Minibinder variants against the rhodanese domain of human dual specificity protein phosphatase 2

Target sequence: EAERTLLLDCRPFLAFCRRHVRAARPVPWNALLRRRARGPPAAVLACLLPDRALRTRLVRGELARAVVLDEGSASVAELRPDSPAHVLLAALLHETRAGPTAVYFLRGGFDGFQGCCPDLCS

Starting binder sequence: MKETKSFPGYTIEGELTGASPDGKILVITARMIPKKDKTKVVEVTVEVFNRPPKEGLIFLIFFFHARKKAADQ

Backbone model:
């Protein structure tokens, strides 16, 4: 089950390095990627998930779930359209729409998760 | 709507706790309740898109539980 779950952390890389949910993967995000992440959803996903093998598994529907989190947003409705979490969710939803993969957003982000589940962070 | 399942050492609850106005986003709260101390509930709330998960409402807590077990080994 864990190997079929993709957990994606949209916080800044330094925040990820200080502490993160176990097995989470950091999502690259910077001014250059923001400009380049305006194209078709597949191109956006390639920028935010540069691991080609992982991206292939995702698009083929070999993952059961993908979970997106940020620092502490209480809901998807709070996300600015230009935020990494919003951009990533839009690309994920488009690229997984024909397959079985469920896409989730973690309410409360890392801040909420580490408060309730500190032993699942490293 | 609420799903409950008992396992050795804990009970897992999954509950649909909200939805977006257009119904395309569902809010699911998952809880893991240790049988030895029910005050030590672990709770996670997520938004799910496009469709209800095939695995039901409580599967998300299995994911977090499995990661905890792996970390403890």
């Amino acid at each position: 089950e864990a190997e079929r779950t993709l957990l994606l952390d949209c916080r800044p890389f330094l925040a990820f390095c200080r502490r993160h949910v176990r097995a989470a993967r950091p999502v690259p995000w910077n001014a250059l990627l923001r400009r380049r992440a305006r194209g078709p959803p597949a191109a956006v996903l390639a920028c935010l998930l540069p691991d080609r093998a992982l991206r292939t598994r995702l698009v083929r529907g070999e993952l059961a779930r993908a979970v997106v989190l940020d620092e502490g947003s209480a809901s998807v409705a709070e996300l600015r359209p230009d935020s990494p979490a919003h951009v990533l969710l839009a690309a994920l939803l488009h690229e997984t729409r024909a397959g079985p993969t469920a896409v989730y957003f973690l309410r409360g982000g890392f801040d909420g998760f580490q408060g309730c589940c500190p032993d699942l962070c490293s | 709507m609420k799903e409950t399942k008992s396992f050795p050492g804990y009970t897992i609850e999954g509950e649909l706790t909200g939805a977006s106005p257009d119904g395309k986003i569902l809010v699911i709260t998952a809880r893991m309740i240790p049988k030895k101390d029910k005050t030590k509930v672990v709770e996670v709330t997520v938004e799910v898109f496009n469709r209800p998960p095939k695995e039901g409402l409580i599967f998300l807590i299995f994911f977090f539980h499995a990661r905890k077990k792996a970390a403890d080994q």

The binder's fourth strand pairs with the target's backbone at Val103, Phe105 and Arg107, while its helix lies near target Arg22 and Arg65. All structures and binding outcomes here are computed, and none has been measured. Each design mutates the working design, the best so far, beginning with the starting binder.

What does L60I do in the binder's helix?

Prediction: Binding is expected to stay about the same. Leu60 has no stable contact, whereas isoleucine rests against target Tyr104, but binder Phe49 loses packing against target Tyr104 and Phe105. The mutation is not kept.

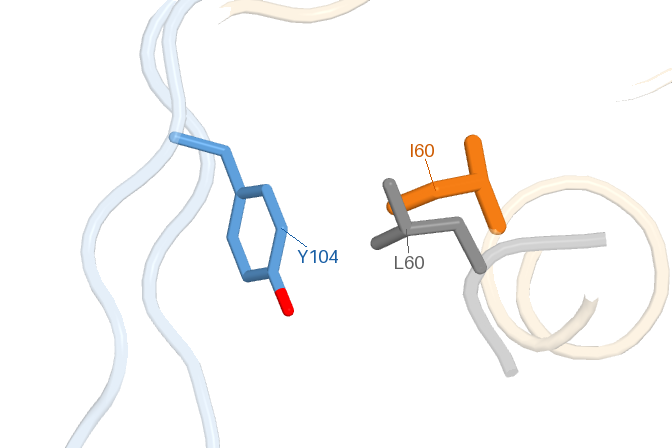
L60I beside target Tyr104, with the old side chain gray, the new one orange and the target blue. Only one of the repeated predictions is pictured each time, with dashes for its possible hydrogen bonds; the text counts only contacts that most of the models share.

How does K68F, farther along the helix, compare?

Prediction: It performs about equally in silico and is set aside. Phenylalanine lies against target Leu120, which lysine only grazes, but this nonpolar contact brings no clear net benefit.

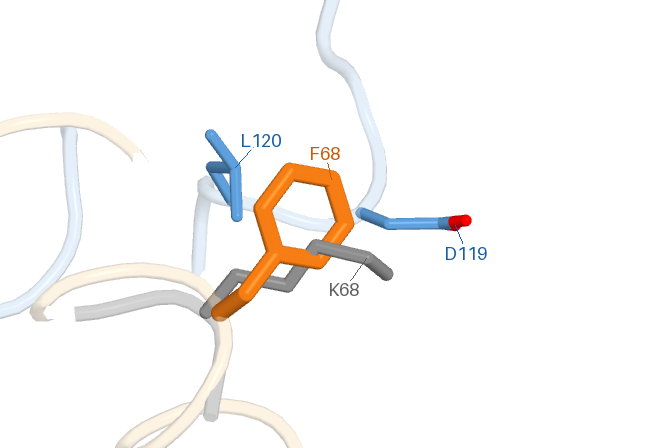
K68F with target Asp119 and Leu120.

What follows from S6K/T39S/R67L?

Prediction: This design outperforms the starting binder by far in silico and becomes the working design. In the helix, Arg67 hydrogen-bonds to the backbone of target Arg22, whereas leucine meets the hydrophobic ring of target Phe113. Binder positions 6, in the first strand, and 39, in a loop, make no lasting contact before or after. Leucine is thus the likeliest contributor, though it is not tested alone.

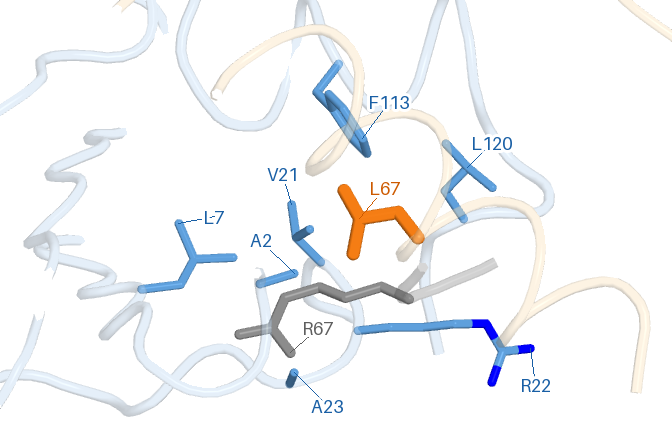
R67L among target Val21, Arg22, Phe113 and their neighbors.

What happens with V42K, in the fourth strand?

Prediction: It is predicted to strengthen binding slightly and is carried forward. Like valine, lysine touches target Cys116 and Cys117, and its positive tip adds a salt bridge to target Asp119, which probably explains the gain.

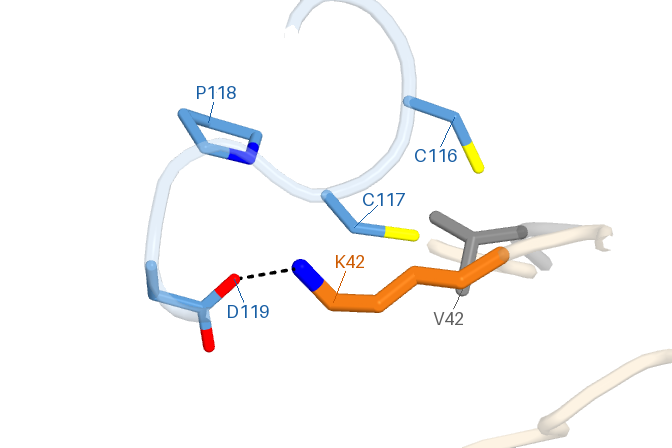
V42K with target Cys116, Cys117 and Asp119.

How does E47W/R51F/L67S fare?

Prediction: It underperforms by a wide margin in silico and is dropped. Beforehand, strand residue Glu47 forms a salt bridge with target Arg107, loop residue Arg51 hydrogen-bonds to the target backbone from Gly99 to Thr101, and Leu67 contacts target Val21 and Phe113. The mutant cannot be placed reliably, so its contacts are unknown and no single mutation can be blamed.

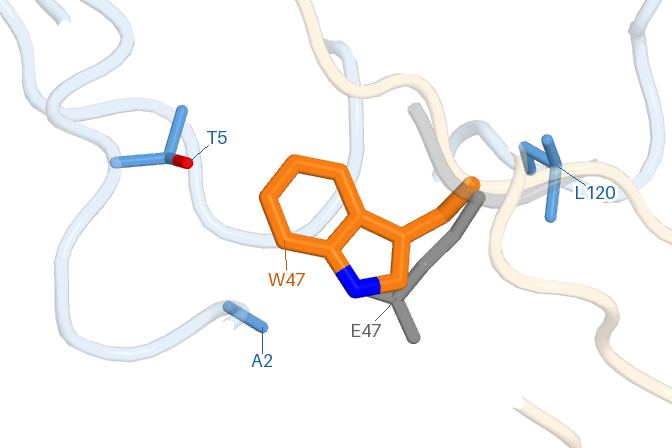
E47W, with the old binder overlaid on the new pose, near target Ala2, Thr5 and Leu120.

What is the effect of V48W/A70D/A71E?

Prediction: Binding is predicted to weaken greatly, so the working design stands. Tryptophan retains valine's contact with target Tyr104, but neighboring binder Phe49 loses its backbone bond to target Val103 and some packing, suggesting a disturbed strand. In the helix, Asp70 stays marginal, like alanine. Glu71 gives up alanine's contact with target Leu120 and approaches target Asp119, which may repel it.

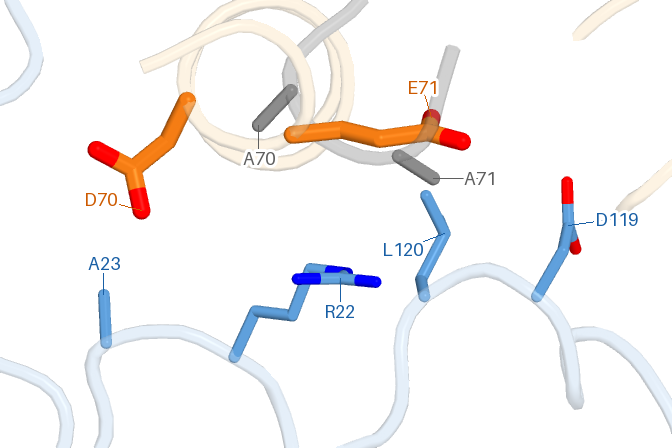
A71E and A70D with target Arg22, Ala23, Asp119 and Leu120.

What about F59Y/L67M/K68Y, all in the helix?

Prediction: The design underperforms heavily in silico and is discarded. Phe59 contacts target Thr5, Arg65, Val67 and Tyr104; tyrosine instead touches target Ala102 and makes a backbone hydrogen bond with Arg65. Met67 still reaches target Phe113, while Tyr68 lacks lysine's salt bridge to target Asp119. Binder Phe64 and Ala71 both leave target Leu120, so the helix may sit less well.

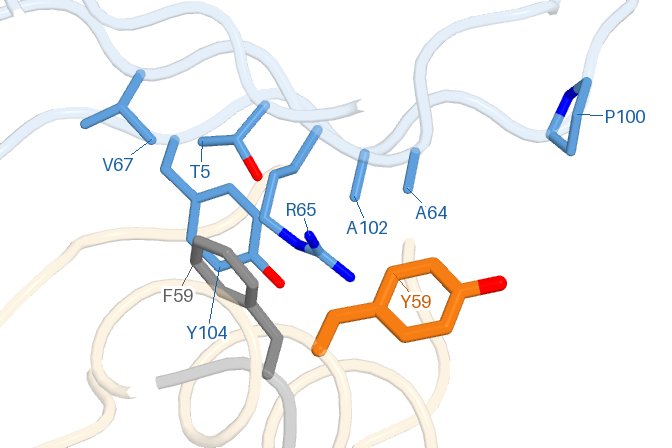
F59Y with target Thr5, Arg65, Val67, Ala102 and Tyr104.

What does V48A do by itself?

Prediction: It is predicted to weaken binding slightly, and valine stays. Both side chains touch target Tyr104, but alanine presumably covers less of the ring.

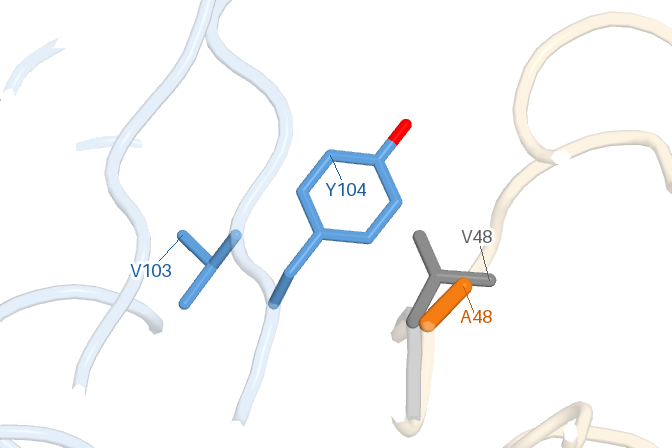
V48A beside target Val103 and Tyr104.

Where does V48L/R51Q/E55W rank?

Prediction: It underperforms the working design in silico and is not adopted. Leu48 touches target Ala102 as well as Tyr104, Gln51 loses arginine's hydrogen bonds to the target backbone, and helix residue Trp55 remains peripheral, like glutamate. Binder Phe59 also loses packing. These effects cannot be separated.

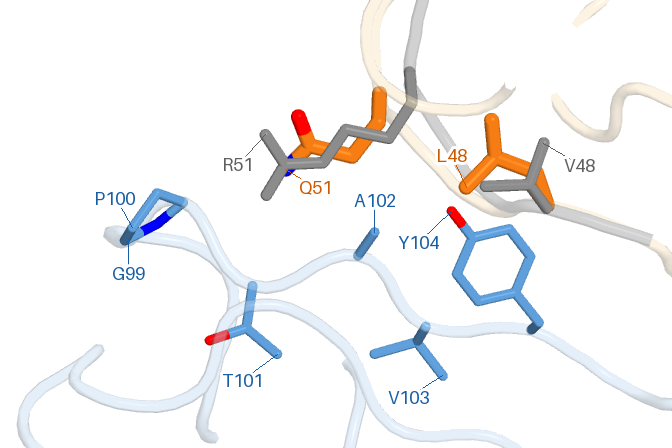
R51Q and V48L along target Gly99 to Tyr104.

What comes of E47T/R51V/F63N?

Prediction: These mutations are predicted to weaken binding sharply, and none is kept. Thr47 preserves the backbone bond to target Phe105 but loses glutamate's salt bridge to target Arg107 and hydrogen bond to target Val76. Val51 lacks arginine's hydrogen bonds. In the helix, Asn63 replaces phenylalanine's packing against target Thr5 and Leu7 with a hydrogen bond to Thr5. Both polar and hydrophobic losses may contribute.

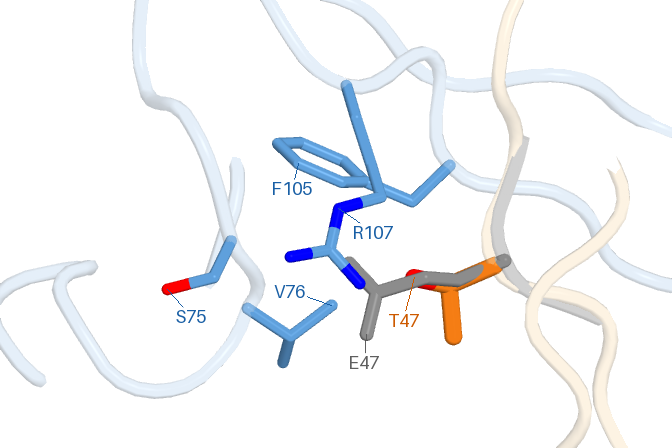
E47T with target Ser75, Val76, Phe105 and Arg107.

How does K42Q/F49L/R51S compare?

Prediction: It roughly ties in silico, leaving the working design in place. Gln42 exchanges the salt bridge for hydrogen bonds to target Asp119 and Cys116. Leu49 keeps phenylalanine's contacts with target Leu89, Leu93 and Val103, though not Val76. Ser51 loses arginine's hydrogen bonds, but binder Asn50 now bonds to the backbone of target Thr101, perhaps compensating.

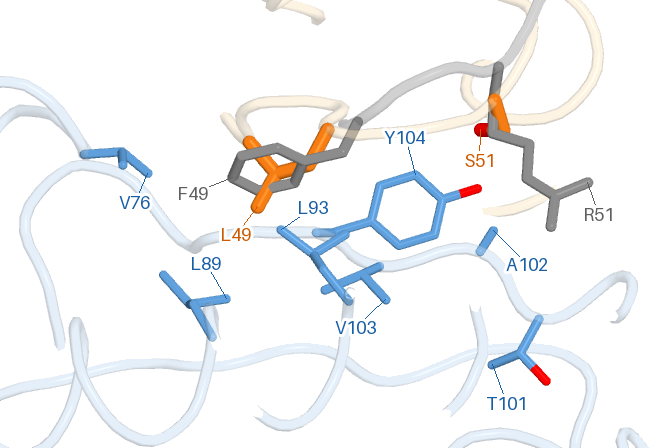
F49L and R51S with target Val76, Leu89, Leu93 and Thr101 to Tyr104.

What results from K42E/A66I/L67M?

Prediction: The design slightly underperforms in silico and is passed over. Glu42 puts a negative charge by target Asp119, plausibly turning lysine's attraction into repulsion. Helix residue Ile66, like alanine, only skims the target, and Met67 trades target Phe113 for Leu120.

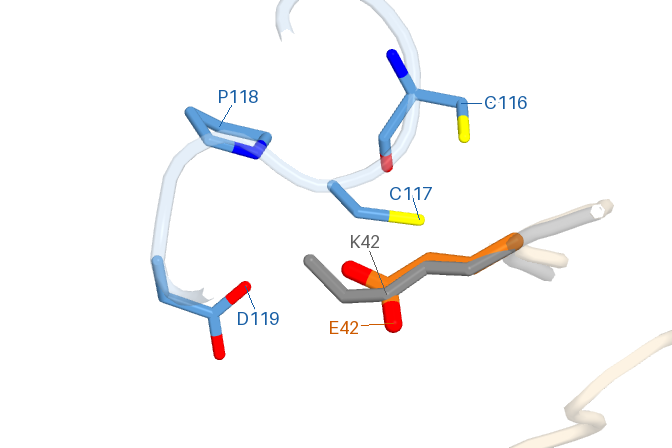
K42E with target Cys116, Cys117 and Asp119.

What does R51A do alone?

Prediction: It is predicted to weaken binding and is not retained. Alanine cannot reproduce arginine's hydrogen bonds to target Gly99, Pro100 and Thr101, and binder Phe49 leaves target Leu89. Serine loses those bonds too in a design that ties, so their importance seems to depend on the replacement or its surroundings.

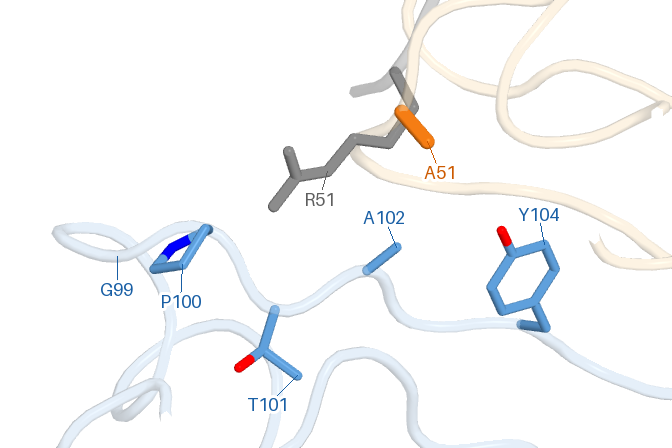
R51A with target Gly99 to Ala102 and Tyr104.

How does P34D/R51S/F59G fare?

Prediction: It slightly outperforms the working design in silico and replaces it. Position 34, in the third strand, has no persistent contact either way, and Ser51 gives up arginine's contacts. Gly59 exchanges phenylalanine's packing for a backbone hydrogen bond with target Arg65. Binder Lys42, Val44 and Val46 gain contacts with target Leu120, Leu106 and Phe105, respectively, while binder Lys68 loses its salt bridge. The binder may settle differently, but the contacts do not clearly explain the gain.

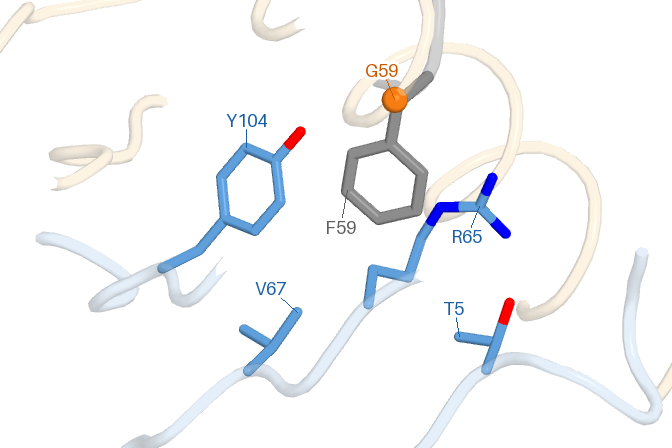
F59G with target Thr5, Arg65, Val67 and Tyr104.

What happens with G59K?

Prediction: Computed binding is essentially unchanged, and glycine stays. Lysine keeps the backbone bond with target Arg65 and adds a hydrogen bond to the backbone of target Pro100, without evident benefit.

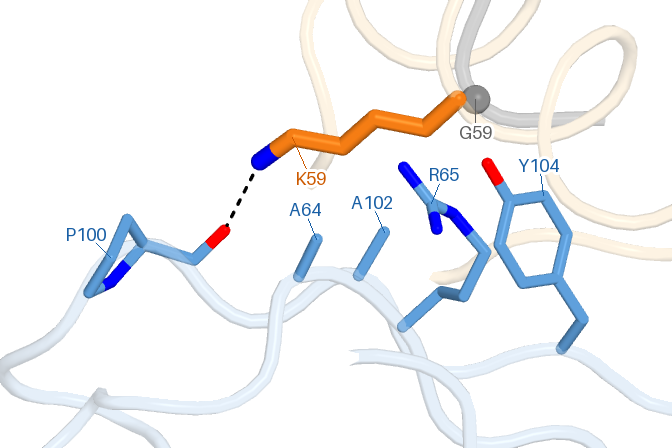
G59K with target Arg65, Pro100 and Tyr104.

The best design overall carries S6K/P34D/T39S/V42K/R51S/F59G/R67L. It far outperforms the starting binder in silico, and its interface is modelled with confidence.

Final sequence: MKETKKFPGYTIEGELTGASPDGKILVITARMIDKKDKSKVKEVTVEVFNSPPKEGLIGLIFFFHALKKAADQ

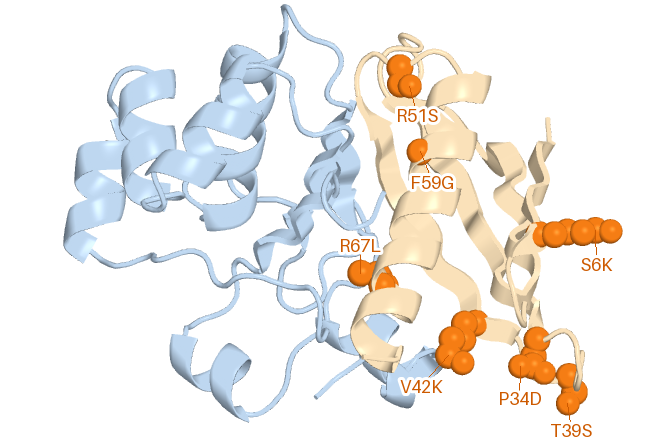
The final complex, with the target pale blue, the binder pale orange and side chains that differ from the start as orange spheres.

The predictions favor a binder strand paired with the target backbone through positions 45, 47 and 49. Along it, they favor glutamate at 47 facing target Arg107, valine at 48 against target Tyr104, and lysine at 42 beside target Asp119. Binder Val44 and Val46 supply nonpolar packing, as does Phe49 against target Leu89 and Leu93. Gln42 and Leu49 appear tolerated in combination with Ser51.

On the helix, the favored designs place hydrophobic Phe63 against target Thr5 and Leu7, and Leu67 against target Val21 and Phe113. Position 59 needs no aromatic ring, and loop position 51 accepts serine in the combinations tried. The predictions argue against alanine at 48 or 51. Less certainly, because the mutations come in groups, they discourage bulk at 48, replacing Glu47, polar residues at 63 or 67, and negative charge near target Asp119.